Designing a minibinder against a RimI-like acetylase

The target is the ribosomal protein S18 acetylase RimI-like enzyme.

Target sequence: MIQPIRIRRAHAGDAPRLKAILQDSFESTWLPVLTPAAAASYRIEARGARYVEDSLEAFRVAEVEDVVAGFVHWQDDFVEGLHVHGDHRRQGVGRLLMDCAERAMALEGFAAARLETDSFNVASQAFYLGRGYAEQARYPDEEWDSGFTTILYVKRLDRGRDPGAE

Starting minibinder: MEELLERLEELMEALGVDEDMADLIADIVEKKFNKANADEFEEFLERVMDVLESYVGEDEESEELYEEIREVLEEIFEEKEAQ

Predicted starting complex, target first:
């Protein structure tokens, strides 16, 4: 049985769950590639908490059986964040969240959607490539001082049409 | 303004727009109302009508809903110009 996924605005009551989702993303994505010393020196939990508290009103969340399973955050034509809890991966949550962001960007008149991911994150790259994004640039990852490469992905949008109407 | 946005959502759902998309459109209309200048807002509302046109069938009911939506958006634009 496929459970319906509902997309809605985030609200203040979601904050604890959103922070847990960010922590899960750190543990599954970054922690395996950081040295123990680097992992200890980064206070990811506190940074994630600040991000959620600062940006909550701009998030759209996906609910599965009344549980927030993931969220998306974008500004203008740039996807700032897309995170799906490990317990809910490969259930279409990320796809629906990105559909929401891209439909909003197209409605607002943007010709393309942009986002960044890291060169070590093969799963993320495969996900965006499968959605029609293409690599446009690479540059050093200066935020984490990690020595990794950041990849800019871009996808052209079909402005003025709602794909859901089909 | 809140009543107009609620009416807009109801009309879009009646036209066949799914609930999540109708909520998203209304949210963006409110955001643009507060942030865009009048010319940009008018241009945006025209895009909303263009997107919604794909939901209009050959039946009189869908055409009437589409026109009612246009009227609501015109009222919203009038409130924008009154700012």
């Amino acid at each position: 049985m496929i459970q319906p996924i509902r997309i809605r605005r985030a609200h203040a009551g979601d904050a604890p769950r959103l922070k847990a989702i960010l922590q899960d993303s750190f543990e599954s994505t970054w922690l395996p590639v950081l040295t123990p010393a680097a992992a200890a020196s980064y206070r990811i939990e506190a940074r994630g908490a600040r991000y959620v508290e600062d940006s909550l009103e701009a998030f759209r969340v996906a609910e599965v059986e009344d549980v927030v399973a993931g969220f998306v955050h974008w500004q203008d034509d740039f996807v700032e964040g897309l995170h799906v809890h490990g317990d809910h991966r490969r259930q279409g949550v990320g796809r629906l969240l990105m559909d929401c962001a891209e439909r909003a960007m197209a409605l607002e008149g943007f010709a393309a959607a942009r986002l960044e991911t890291d060169s070590f994150n093969v799963a993320s790259q495969a996900f965006y490539l499968g959605r029609g994004y293409a690599e446009q640039a690479r540059y050093p990852d200066e935020e984490w001082d990690s020595g990794f490469t950041t990849i800019l992905y871009v996808k052209r949008l079909d402005r003025g049409r709602d794909p859901g109407a089909e | 303004m809140e009543e107009l946005l609620e009416r807009l959502e109801e009309l879009m759902e009646a036209l066949g727009v799914d609930e999540d998309m109708a909520d998203l459109i209304a949210d963006i209309v409110e955001k643009k109302f507060n942030k865009a200048n009048a010319d940009e807002f008018e241009e945006f509302l025209e895009r909303v009508m263009d997107v919604l046109e794909s939901y209009v069938g050959e039946d009189e009911e869908s055409e009437e809903l589409y026109e009612e939506i246009r009227e609501v958006l015109e009222e919203i634009f009038e409130e924008k110009e009154a700012q």

All structures and outcomes here are computed rather than measured, with each effect inferred by comparing predicted interfaces.

What happens when the binder takes D27T, K32E and D50S together? Binding is predicted to weaken sharply, and no reliable complex emerges. In the parent sequence, Asp27 forms salt bridges with the target's Arg9 and Arg60, Lys32 rests against its Glu108, and Asp50 has no steady partner. Threonine removes a complementary charge and glutamate puts acid beside acid, so either could contribute.

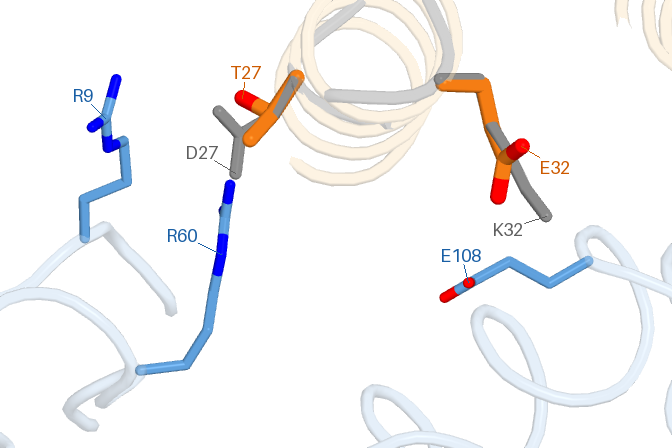
K32E and D27T are overlaid on the parent's pose near target Arg9, Arg60 and Glu108, with old side chains gray, new ones orange and target residues blue. The close-ups each come from a single predicted structure, whose polar contacts are dashed; only those that persist from model to model count as bonds in the text.

How do R47E, S54D and Y55N fare in the binder's third helix? Predicted affinity decreases greatly, leaving the binder's position uncertain. Arg47 normally hydrogen-bonds to the backbone of target Leu107 and Glu108, near the end of a helix. Exposed carbonyls there would welcome arginine but not glutamate. The candidate also alters Tyr55, which hydrogen-bonds to target Asp162, and Ser54, which grazes target Ala165, so the cause cannot be isolated.

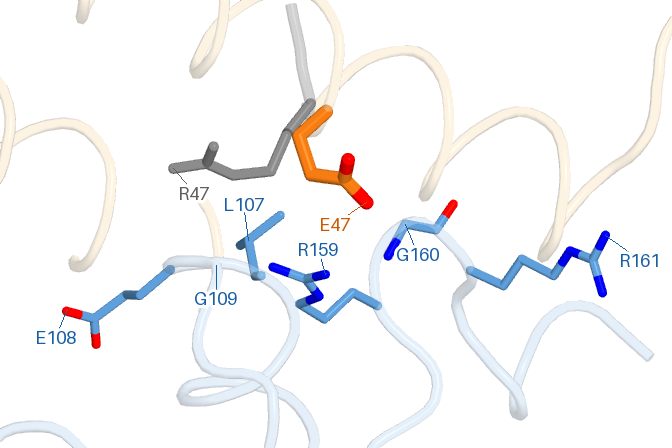
R47E is overlaid on the parent's pose beside target Leu107, Glu108, Gly109 and Arg159 to Arg161.

What about L24M, R47Y and D50N? The modelled interaction gets much weaker, with no dependable docking. The binder's Leu24 ordinarily nestles against target Arg60, Cys100 and Ala104, and methionine has a different shape. Tyrosine is also unlikely to reproduce Arg47's backbone hydrogen bonds. Either loss is a more plausible cause than the change at Asp50, which has no lasting contact.

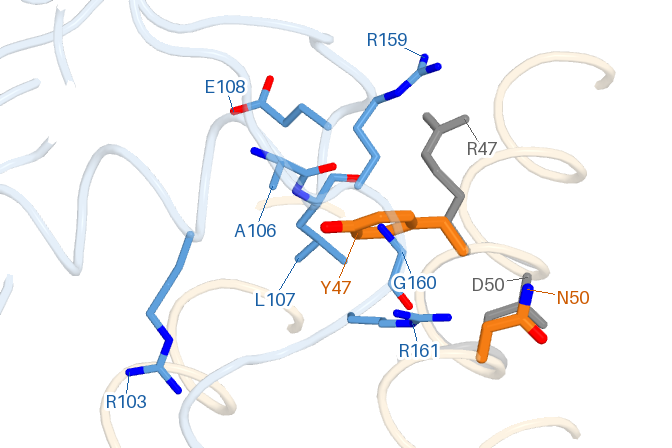
R47Y and D50N are overlaid on the parent's pose near target Arg103, Ala106 to Glu108 and Arg159 to Arg161.

What does D23W do on its own? It is predicted to weaken binding severely, and the complex cannot be modelled with confidence. Asp23, in the binder's second helix, forms a salt bridge with target Arg60. Tryptophan removes that charge and adds a large, rigid ring that may fit poorly among the target's arginines.

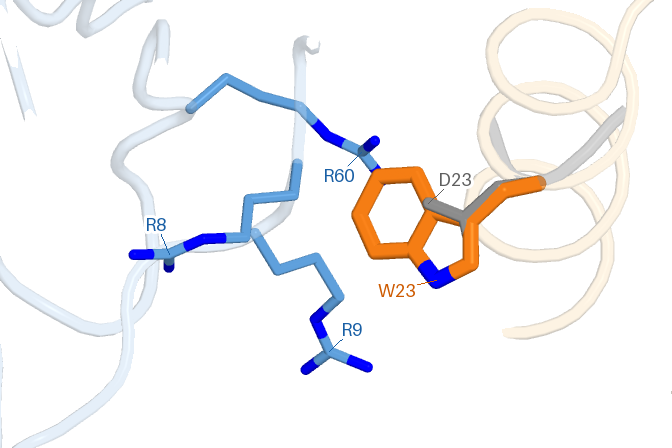
D23W is overlaid on the parent's pose beside target Arg8, Arg9 and Arg60.

How does the binder respond to L24A alone? Predicted affinity falls steeply, and no clear binding arrangement remains. Alanine is too short to fill the space Leu24 occupies against target Arg60, Cys100 and Ala104. This suggests that the leucine is a hydrophobic anchor.

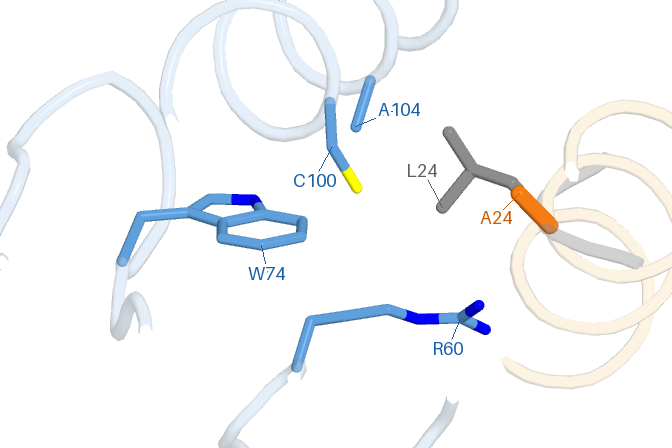
L24A is overlaid on the parent's pose among target Arg60, Trp74, Cys100 and Ala104.

What follows from F44W in the third helix? The modelled interaction becomes far weaker, again without a trustworthy complex. The binder's Phe44 lies against target Leu107. Tryptophan is aromatic too, but its larger ring may crowd that contact or disturb the binder's own helices.

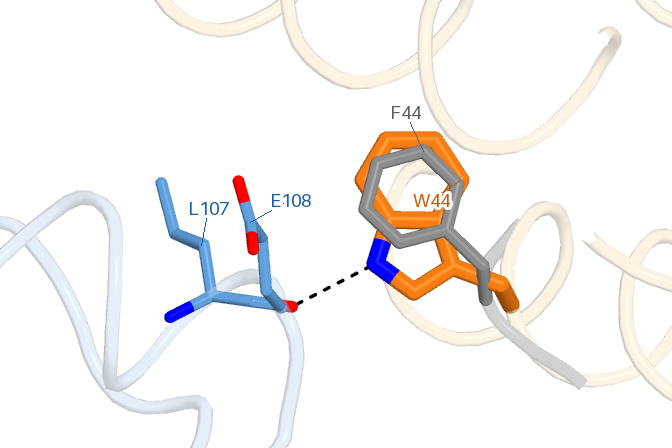
F44W is shown beside target Leu107 and Glu108.

What is the effect of M21Y in the second helix? It is predicted to strengthen binding, and this candidate becomes the parent sequence. Tyr21 touches target Arg103 and Asp162, just as Met21 does, while the binder's Tyr55 loses contact with target Ala165. The contacts alone do not explain the gain, though a flat aromatic ring may suit the arginine better than a flexible methionine.

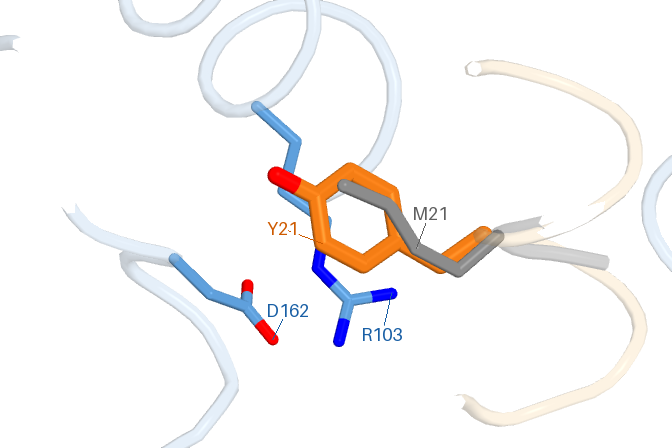
M21Y is shown with target Arg103 and Asp162.

How do A26V and K32M perform on this background? Predicted affinity increases, and both changes are carried forward. Binder position 26 has no stable target contact with either side chain. Met32 stays against target Glu108 but gives up the salt bridge that Lys32 makes in the parent. Meanwhile, the binder's Lys35 gains salt bridges to target Asp76 and Glu108, its Ile28 reaches target Leu107, and its Asp18 loses a salt bridge to target Arg103. The gain may come from this rearrangement, but neither change can be credited alone.

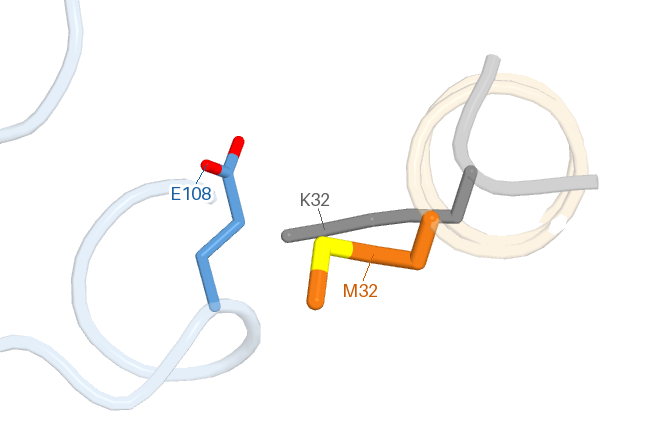
K32M is shown beside target Glu108.

What comes of pairing V48W with V51W? Binding is predicted to weaken greatly. In the binder's third helix, Trp48 presses against target Leu107, which Val48 only brushes. Trp51 meets target Asp162 in place of Val51's partners, Leu107 and Arg161. The binder's Tyr21 gains a hydrogen bond to Asp162, but its Arg47 loses touch with target Gly109. The bulky rings may distort the fit despite making new contacts.

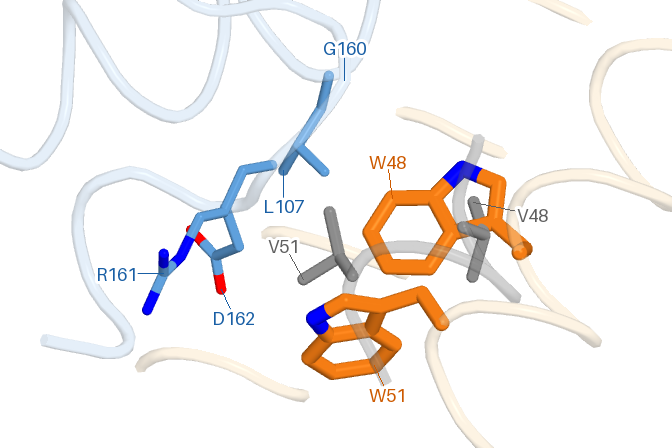
V51W and V48W are shown near target Leu107, Gly160, Arg161 and Asp162.

Where do I28V and D50S leave the design? Predicted affinity is about the same, so the parent sequence stays. The binder's shorter Val28 keeps target Ala104 but no longer reaches Leu107 or Glu108. Ser50 hydrogen-bonds to the backbone of target Gly160, which Asp50 scarcely meets, and the binder's Val51 picks up target Asp162. These gains and losses may cancel, or may each matter little.

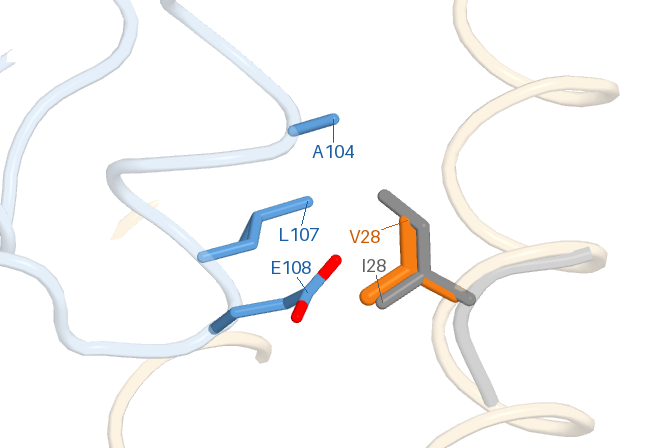
I28V is shown with target Ala104, Leu107 and Glu108.

What does E60P bring to the binder's fourth helix? The modelled interaction is essentially unchanged, and the change is not kept. Neither Glu60 nor Pro60 has a steady target contact. Proline often disrupts helices, but any local effect here apparently does not reach the interface.

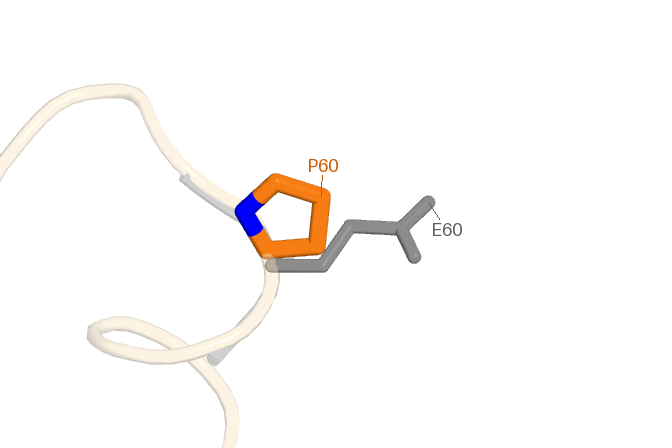
E60P is shown with no target residue close enough to draw.

And what of D50A alone? Predicted binding holds about level, leaving the parent sequence in place. The binder's Asp50 only skims target Gly160, and alanine makes no regular contact. This position therefore seems to contribute little, which points to the accompanying changes in the earlier losses involving it.

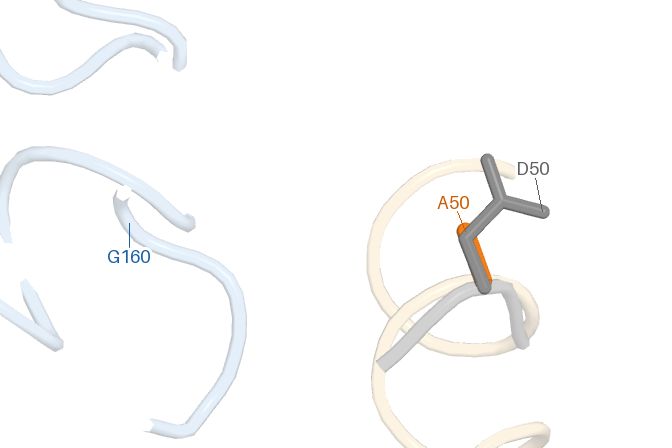
D50A is shown near target Gly160.

How does the combination of D23E, I28V and F44V turn out? The modelled interaction gets stronger, and this candidate becomes the parent sequence. Asp23 already pairs with target Arg9 and Arg60 in the parent, and the longer Glu23 keeps those salt bridges, adds Arg6 and lies along Arg9. The binder's Val28 retains target Ala104 and Leu107 but lets go of Glu108, as does its Lys35. Val44 has only a glancing contact with Leu107, so Phe44's ring appears dispensable here. Glutamate's extra reach is a plausible source of the gain, though no candidate tests it alone.

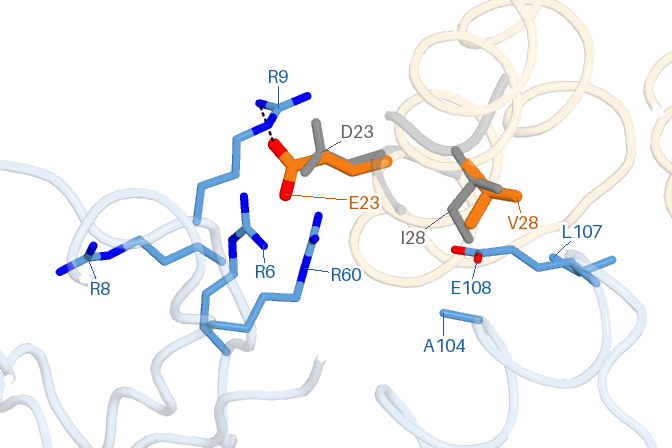
D23E and I28V are shown with target Arg6, Arg8, Arg9, Arg60, Ala104, Leu107 and Glu108.

What results from K31P in the second helix? Predicted affinity decreases. In the parent sequence, the binder's Lys31 lies against target Glu108 and forms a salt bridge with it. Proline makes no lasting target contact, and neighbouring Met32 loses Glu108 too, although the binder's Leu24 gains target Arg103. Both the missing charge and a distorted helix could be responsible.

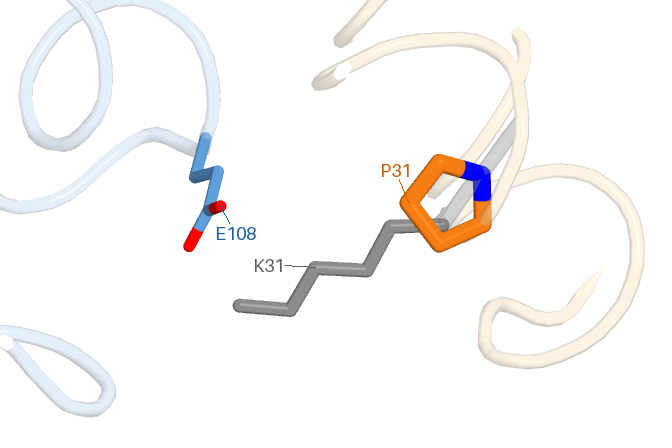
K31P is shown near target Glu108.

What happens when E23R reverses a charge on the binder? Predicted affinity changes little, and Glu23 is retained. Arg23 loses the salt bridges to target Arg6, Arg9 and Arg60 and sits near the like-charged Arg9, while the binder's Leu24 loses target Ala104. The contacts do not explain this tolerance. It cautions against crediting Glu23's charge for the earlier gain, and suggests that tryptophan's trouble here may be its shape, although that was tested on a different parent.

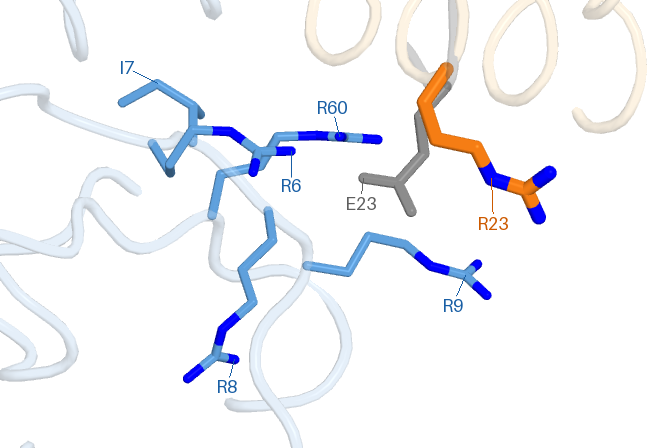
E23R is shown among target Arg6, Ile7, Arg8, Arg9 and Arg60.

How do D27G and V28L work out together? They are predicted to weaken binding drastically, and the binder has no well-defined placement. Glycine removes Asp27's salt bridges to target Arg9 and Arg60 and can loosen a helix. Leucine may also fit differently from Val28 against target Ala104 and Leu107. Both candidates that replace Asp27 fare very poorly, but each carries other changes, so its importance remains an inference.

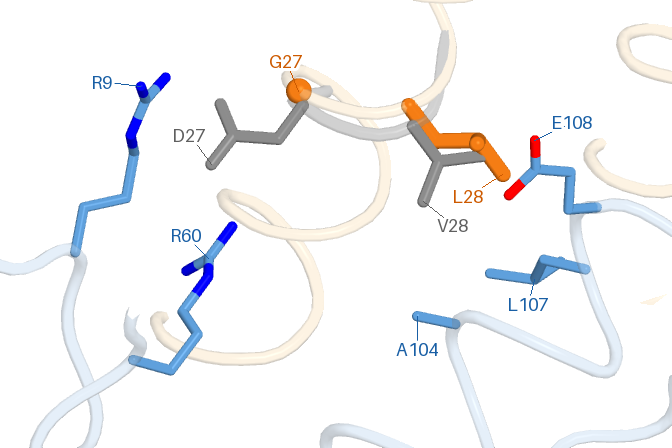
V28L and D27G are overlaid on the parent's pose near target Arg9, Arg60, Ala104, Leu107 and Glu108.

The best design overall carries M21Y, D23E, A26V, I28V, K32M and F44V. It has a confidently modelled interface and is predicted to bind far more strongly than the starting design.

Final sequence: MEELLERLEELMEALGVDEDYAELIVDVVEKMFNKANADEFEEVLERVMDVLESYVGEDEESEELYEEIREVLEEIFEEKEAQ

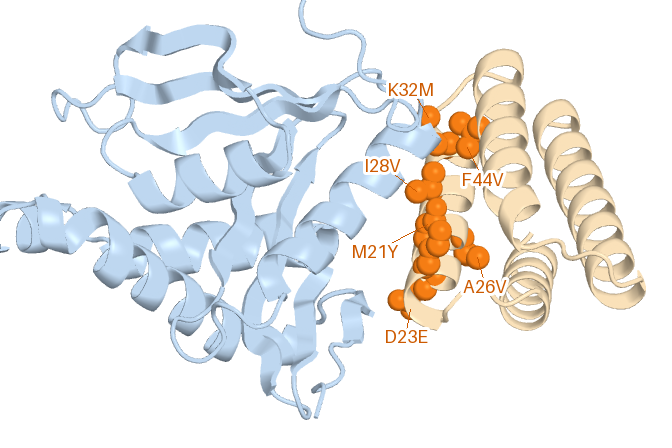
The final complex shows the target in pale blue and the binder in pale orange, with side chains that differ from the start as orange spheres.

The predictions favor a binder whose second helix combines a hydrophobic centre with charged flanks. At the centre, Leu24 fits against target Arg60, Cys100 and Ala104, valine or isoleucine at position 28 covers Ala104 and Leu107, and Tyr21 lies on Arg103. On one flank, the binder's Asp20, Glu23 and Asp27 face the target's Arg6, Arg9 and Arg60, although the acid at position 23 appears optional. On the other, its Lys31 and Met32 meet target Glu108, and its Lys35 pairs with Asp76. From the third helix, Arg47 supplies hydrogen bonds to the backbone of target Leu107 and Glu108.

The predictions argue against shrinking binder Leu24, putting proline at 31, or placing tryptophan at 23, at 44, or at 48 and 51 together. Keeping Asp27 and Arg47 also looks prudent, though that evidence comes only from combined changes. Binder positions 50 and 60 appear tolerant, with little to gain from the replacements tried.